User: The target is a sulfurtransferase from leotiomyceta.

Target sequence: MTESPDPNRIIIDVRESPELSQTGHIPGAQHIPIQSSPDFAFLPAPEFESRFGFPKPTKDQEVIFYCKAGVRSRAAAKLAIQAGDFGGRVGEFPGSWIEWEGKGGKADRPG

Starting binder: GPEEEEDAMEDLIAFARDAAKNSPSARKALKRVEKEIKKDPEARKKAKVTEEPVPLPGGIPVPVRYYSGSFYKKYVLLIIKALLNQ

The predicted pose of the binder on its target:
């Protein structure tokens, strides 16, 4: 399986599914396709979990969004902050997949 | 680290324009929201931003920008509605 991630730090890939199929994703990252689900941060917790397969982040958890090049993930972070109940600290990795790949970061693949 | 300020609405609008680019109805709805944002001085509030190195899996440090501050949920919800209803 993946390594044991920090339980208080949730990394979220906000690219659409075909992008993850092509490149893989950061190990342990969760997936929210933001263009398909721009309402993600405003969903009640049961609906969020049903749709994305993991619990809605709580105030005790830090959330870090990334995408391909930092544009979508910056929007995701700002959507999460506006909801007010999506995680505790909220941030994004501006270099995103492009920087991760360039630094030799490992890719976990869905298939 | 040191705090910066950044326009929250500009980034959301840019994201929304790209997401709506292939839907004439979504583009039209978004254009109406943009007009309302332009007329409202309160929509220009900025997010506070700090940047820190964070170790991601494998211990690889990456810069992470953390956001805080108040925003205008009203316009965010209107943008979301434009994207979902079209």
């Amino acid at each position: 399986m993946t390594e044991s991630p920090d339980p208080n730090r949730i990394i979220i890939d906000v690219r659409e599914s075909p992008e993850l199929s092509q490149t893989g994703h950061i190990p342990g990252a969760q997936h929210i396709p933001i263009q398909s689900s721009p309402d993600f941060a405003f969903l009640p917790a049961p609906e969020f979990e049903s749709r994305f397969g993991f619990p809605k982040p709580t105030k005790d958890q830090e959330v870090i969004f990334y995408c391909k090049a930092g544009v979508r993930s910056r929007a995701a972070a700002k959507l999460a902050i506006q909801a007010g109940d999506f995680g505790g600290r909220v941030g994004e990795f501006p270099g995103s997949w492009i920087e991760w790949e360039g630094k030799g970061g490992k890719a976990d693949r869905p298939g | 680290g040191p705090e910066e300020e950044e326009d929250a609405m500009e980034d959301l609008i840019a994201f929304a324009r790209d997401a709506a680019k292939n839907s004439p109805s979504a583009r039209k709805a978004l254009k109406r929201v943009e007009k309302e944002i332009k007329k409202d001085p309160e929509a220009r509030k900025k997010a506070k931003v700090t940047e820190e190195p964070v170790p991601l899996p494998g211990g690889i440090p990456v810069p992470v920008r953390y956001y805080s501050g108040s925003f205008y949920k009203k316009y965010v919800l209107l943008i979301i509605k434009a994207l979902l209803n079209q």

Expert: All structures and binding outcomes here are computed predictions, not measurements.

User: The binder's V62 rests against target F93. Would the swap V62I make it hold on more firmly?

Expert: No, the predicted hold is about as firm as before. Isoleucine keeps F93 and reaches target W100, but binder L56 and P57 give up some packing, which may cancel the benefit.

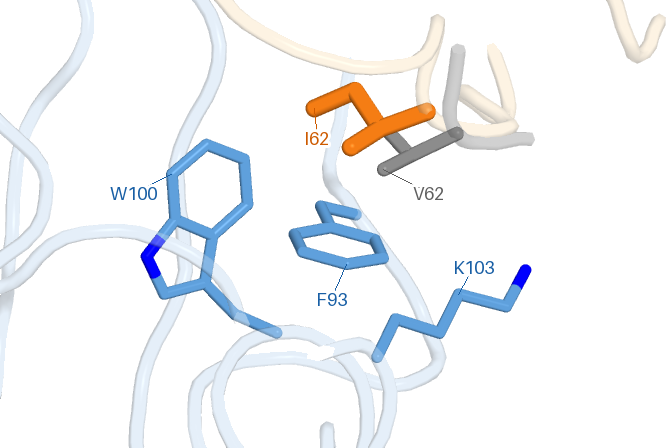
V62I near target F93, W100 and K103, with the old side chain gray, the new one orange and target residues blue. Only one of the repeated predictions is pictured each time, with dashes for its possible hydrogen bonds; the discussion ignores those that don't recur across predictions.

User: Binder P63 only grazes target E92, F93, P94, E99 and K103. What's the likely effect of P63E?

Expert: Likely no real change. Glutamate just skims E92, F93 and P94, forming no salt bridge, so its charge seems to matter little.

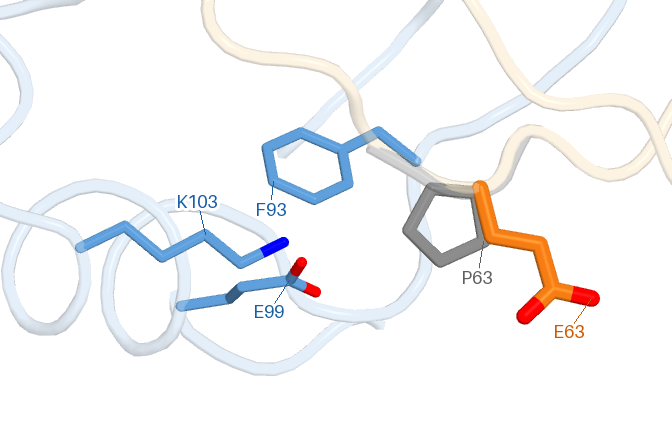
P63E near target F93, E99 and K103.

User: Binder Y67 packs against target A77, K78 and E92, and hydrogen-bonds to E92 and the V90 backbone. After Y67W, is binding more or less avid?

Expert: Apparently neither; predicted binding looks unchanged. Tryptophan keeps both hydrogen bonds and lies against target R74, K78 and I81. Either aromatic ring seems to fit, though two salt bridges disappear elsewhere.

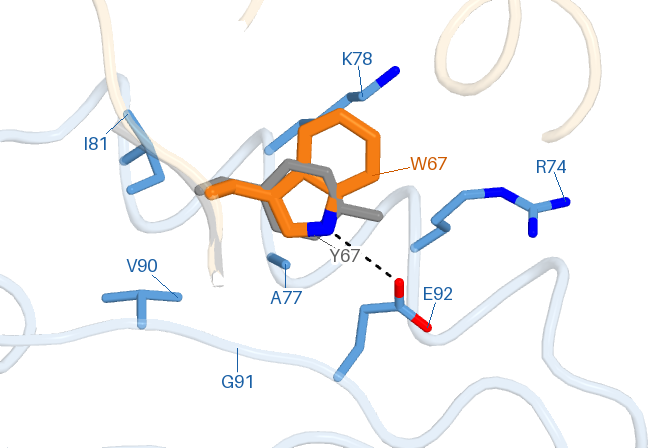
Y67W among target R74, A77, K78, I81, V90 and E92.

User: Binder D7 hydrogen-bonds through its backbone to target K78. Quick check on D7Y: gain, loss, or wash?

Expert: A predicted wash. Tyrosine keeps that bond, which probably doesn't depend on the side chain.

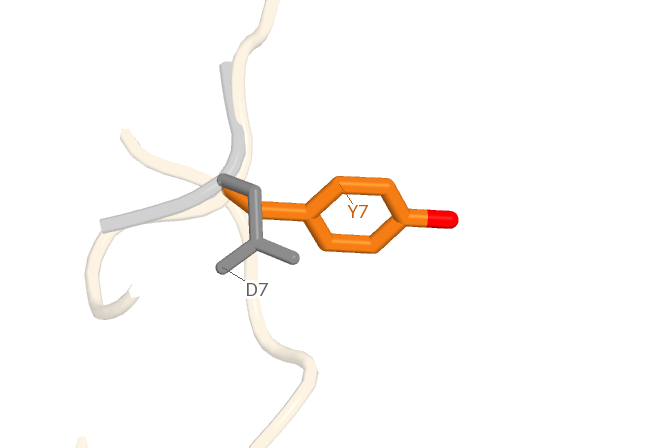
D7Y, with no target residue close enough to draw.

User: Binder P57 nestles against target I11, I26 and P27. Would P57M give a firmer hold?

Expert: No, the modelled grip stays about the same. Methionine keeps P27 and trades the isoleucines for target S4 and P5, apparently an even exchange.

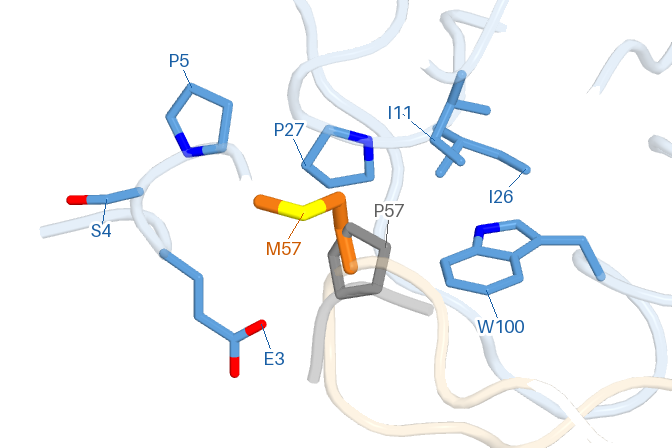
P57M near target S4, P5, I11, I26 and P27.

User: In the binder's third helix, I80 contacts target P38, D39, F42 and L79. What should I expect from I80Y?

Expert: Likely a large loss in binding. Tyrosine retains only P38 and D39, and binder L84 slips off P38. The bulky ring probably cannot settle into the greasy spot beside target F42. The starting binder remains the running best.

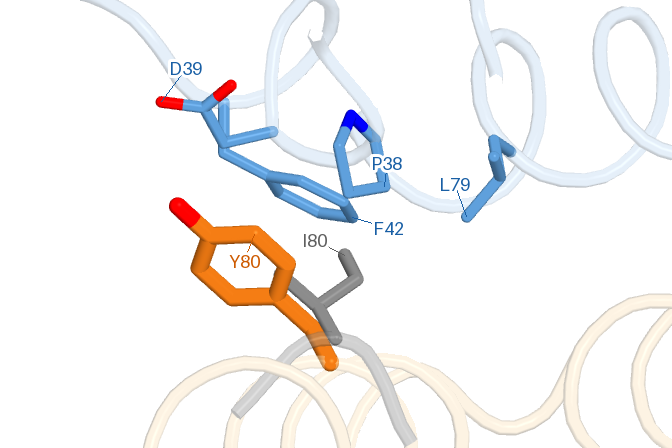
I80Y among target P38, D39, F42 and L79.

User: Binder P55 lightly brushes target R9. Is binding more or less avid after P55W?

Expert: Neither, by the prediction. Tryptophan hardly meets R9 either, so its extra surface seems to go unused.

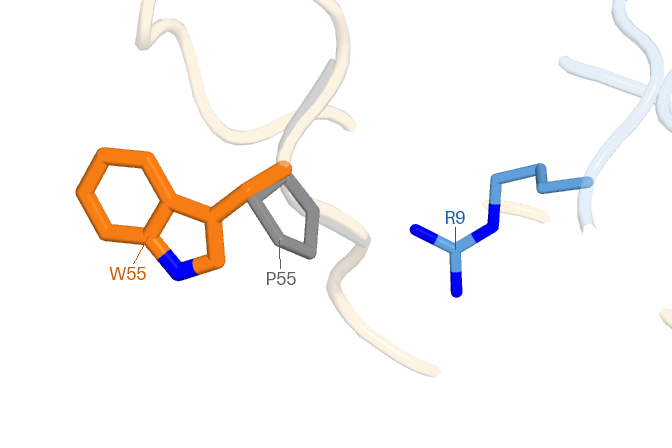
P55W beside target R9.

User: In the binder's first helix, L12 sits against target A75, K78 and L79. Is L12I a gain, loss, or wash?

Expert: A predicted gain, and this candidate becomes the running best. Isoleucine keeps K78 and L79 but leaves A75, while binder F15 picks up target P38. Branching nearer the backbone may seat the helix better, though the contacts alone don't establish that.

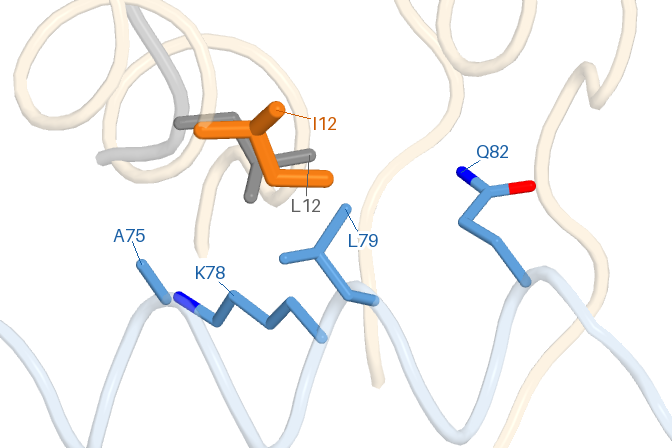
L12I near target A75, K78, L79 and Q82.

User: Binder A47 has no stable contact with the target. Would adding A47M to the L12I binder tighten its grip?

Expert: No, it is expected to hold about as firmly. Methionine reaches target K78 and I81, but binder E6 and A8 lose packing with K78, and binder F71 with I81. The new contacts may simply replace old ones.

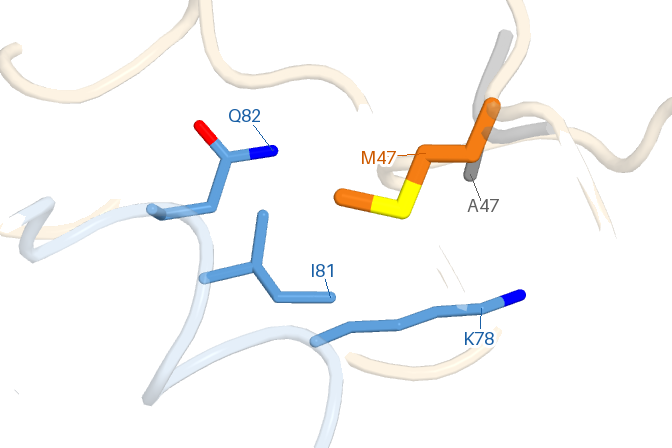
A47M near target K78, I81 and Q82.

User: In the running best, I80 touches target P38, D39 and F42. What's the likely effect of I80L?

Expert: Probably little change in binding. Leucine preserves all three contacts. Set beside the tyrosine result, this suggests the spot suits a medium-sized aliphatic side chain, with either branching.

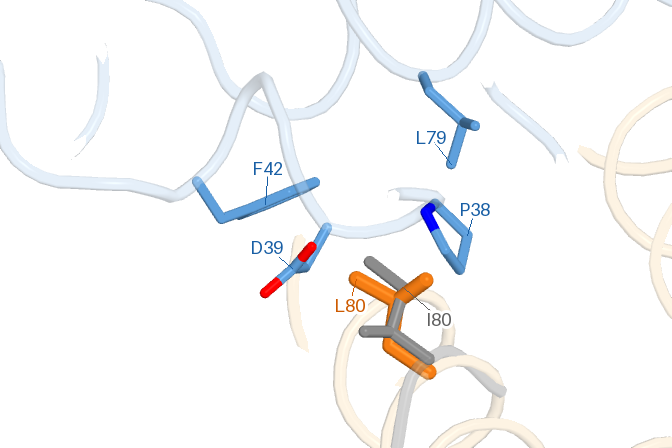
I80L among target P38, D39, F42 and L79.

User: Back at binder P55, on the fringe of target R9, does P55D make binding more or less avid?

Expert: It looks unchanged in the model. Aspartate could in principle pair with arginine, but it only grazes R9. With proline, tryptophan and aspartate faring alike, this side chain seems unimportant.

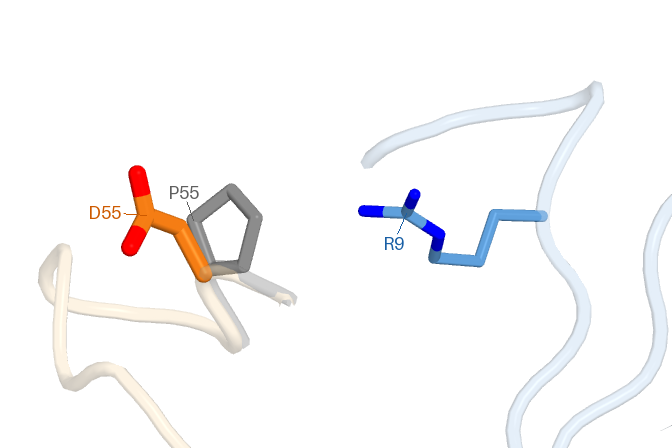
P55D beside target R9.

User: Binder L83 leans on target P38. Gain, loss, or wash for L83D?

Expert: A predicted loss. Aspartate makes no lasting target contact, and some packing elsewhere goes too. Proline's nonpolar ring presumably favors a hydrophobic partner over a short, charged one.

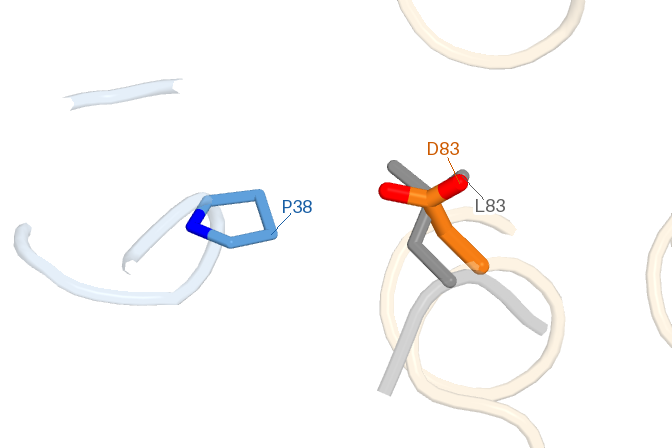
L83D beside target P38.

User: Binder V76 lies against target F42 and Q82. Would the binder hold more firmly with V76D?

Expert: No, about as firmly, according to the prediction. Aspartate keeps both contacts and adds target L79. The site may be exposed enough to tolerate a charge.

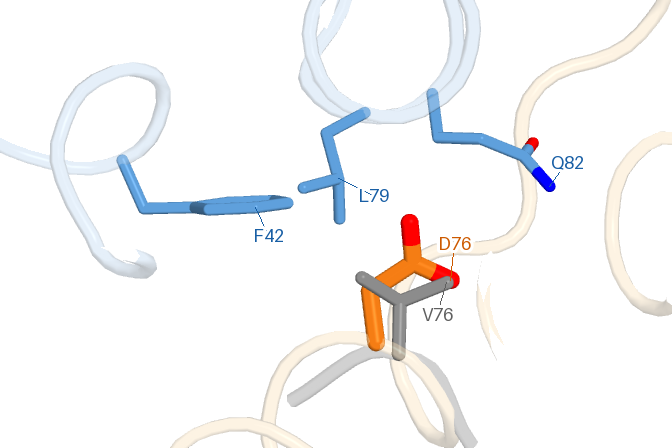
V76D near target F42, L79 and Q82.

User: Binder Y66 hydrogen-bonds to target E62 and packs against E62, R89 and G91. What is Y66F likely to do?

Expert: Likely nothing much to binding. Phenylalanine lacks the hydroxyl and loses the hydrogen bond, but keeps the packing and adds target I64 and V90. The ring seems to matter more than the hydroxyl.

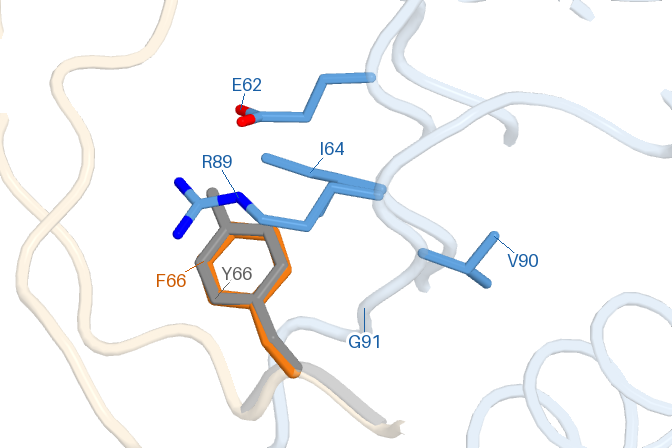
Y66F among target E62, I64, R89, V90 and G91.

User: Binder F15 covers target I34, Q35, P38 and A75. After F15V, is binding more or less avid?

Expert: Less avid, the prediction suggests. Valine touches only target R72 and A75. It is probably too short to span the largely nonpolar patch that the ring covers.

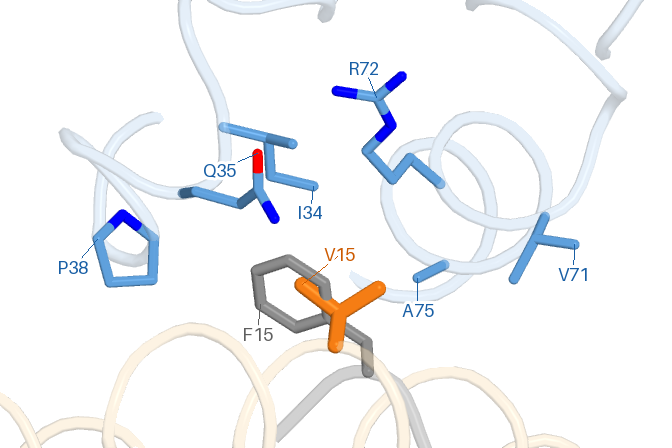
F15V near target I34, Q35, P38, R72 and A75.

User: Binder I12 packs against target K78 and L79. Quick check on I12M: gain, loss, or wash?

Expert: A loss in predicted binding. Methionine touches A75 and L79 but leaves K78. Leucine and methionine both reach A75 and both trail isoleucine, so a compact, beta-branched shape may count for more than reach.

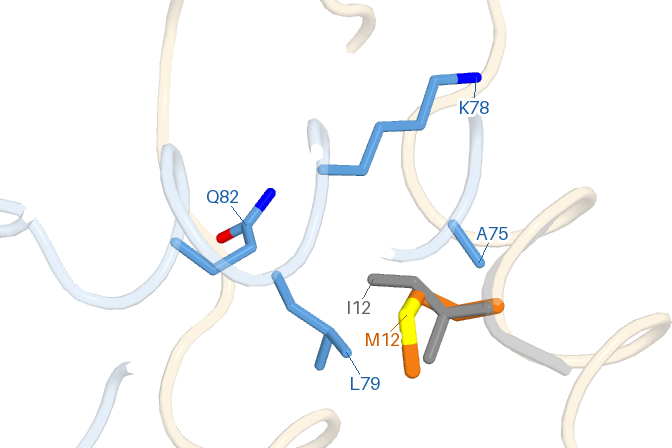
I12M near target A75, K78, L79 and Q82.

User: Returning to binder V76, against target F42 and Q82, would V76T strengthen the hold?

Expert: Yes, the predicted hold is firmer, and this candidate, carrying L12I and V76T, becomes the running best. Threonine keeps both contacts and hydrogen-bonds to Q82, while binder I12 also reaches Q82. The likely advantage is a valine-like shape with a hydroxyl, making a bond that neither valine nor aspartate forms.

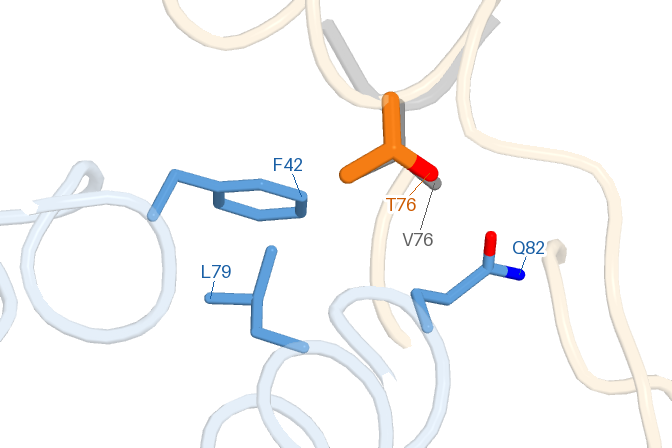
V76T near target F42, L79 and Q82.

User: Binder P57 still contacts target I11, I26 and P27. What's the likely effect of P57E?

Expert: No real change is expected. Glutamate keeps P27 and shifts toward target W100 and K106, without a salt bridge. As with methionine, other contacts seem able to stand in for proline's.

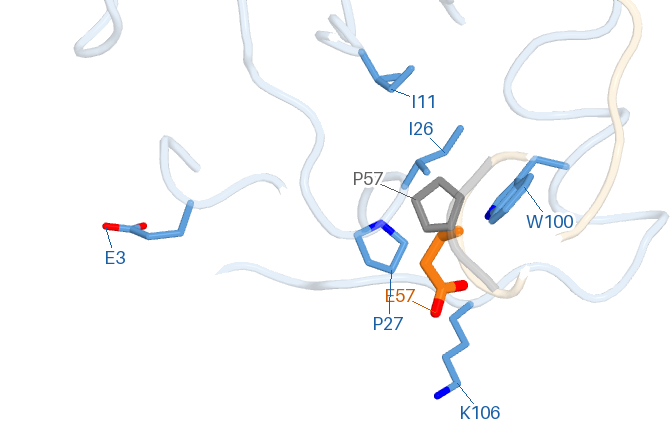
P57E near target I11, I26, P27, W100 and K106.

User: Binder P61 makes a backbone hydrogen bond to target K103. Does P61V leave binding more or less avid?

Expert: Apparently neither, as modelled. Valine keeps the bond, presumably because it needs only the main chain.

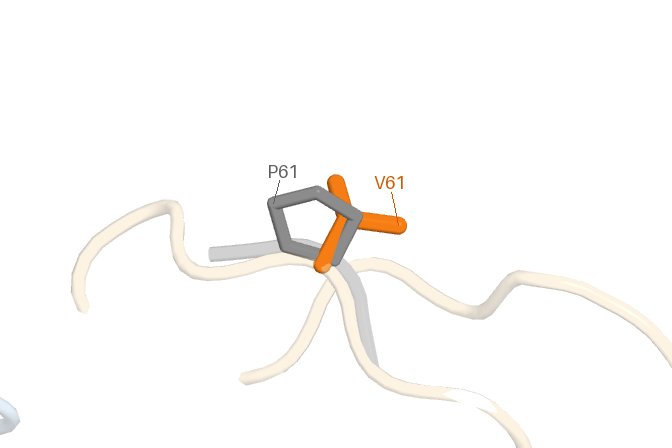
P61V, with no target residue close enough to draw.

User: Which candidate is best overall?

Expert: The one carrying L12I and V76T. It is predicted to bind far better than the starting binder, and its interface is modelled with confidence.

Final binder: GPEEEEDAMEDIIAFARDAAKNSPSARKALKRVEKEIKKDPEARKKAKVTEEPVPLPGGIPVPVRYYSGSFYKKYTLLIIKALLNQ

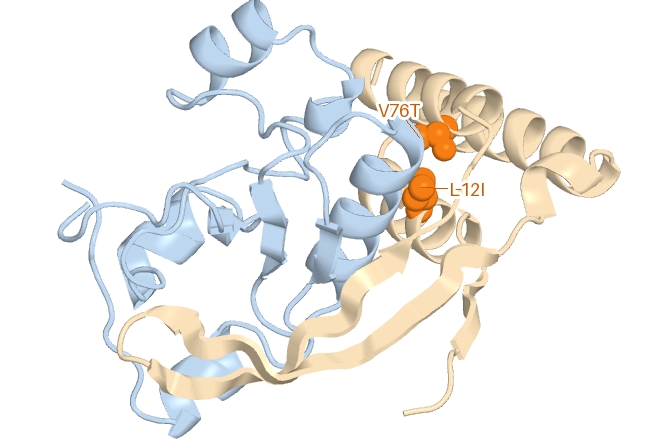
The whole final complex, with the target pale blue, the binder pale orange and the changed side chains as orange spheres.

User: What does this target want from a binder?

Expert: The predictions favor well-fitted side chains from the binder's first and third helices on the target surface around P38, F42, L79 and Q82. On the binder, that means isoleucine at 12, a large hydrophobic ring at 15, threonine at 76 to bond with target Q82, isoleucine or leucine at 80, and a nonpolar residue such as leucine at 83.

Binder R65 and Y67 also pair through their backbones with target E92 and V90, and the aromatic alternatives tried at binder 66 and 67 are tolerated. Binder E6, D11 and E52 form salt bridges with target R74, K78 and R89, though no swap tests them directly. Binder positions 7, 47, 55, 57 and 61 to 63 accept the swaps tried without predicted benefit.

The predictions argue most strongly against a bulky tyrosine at binder 80, and also against shrinking 15 to valine, putting methionine at 12 or placing aspartate at 83.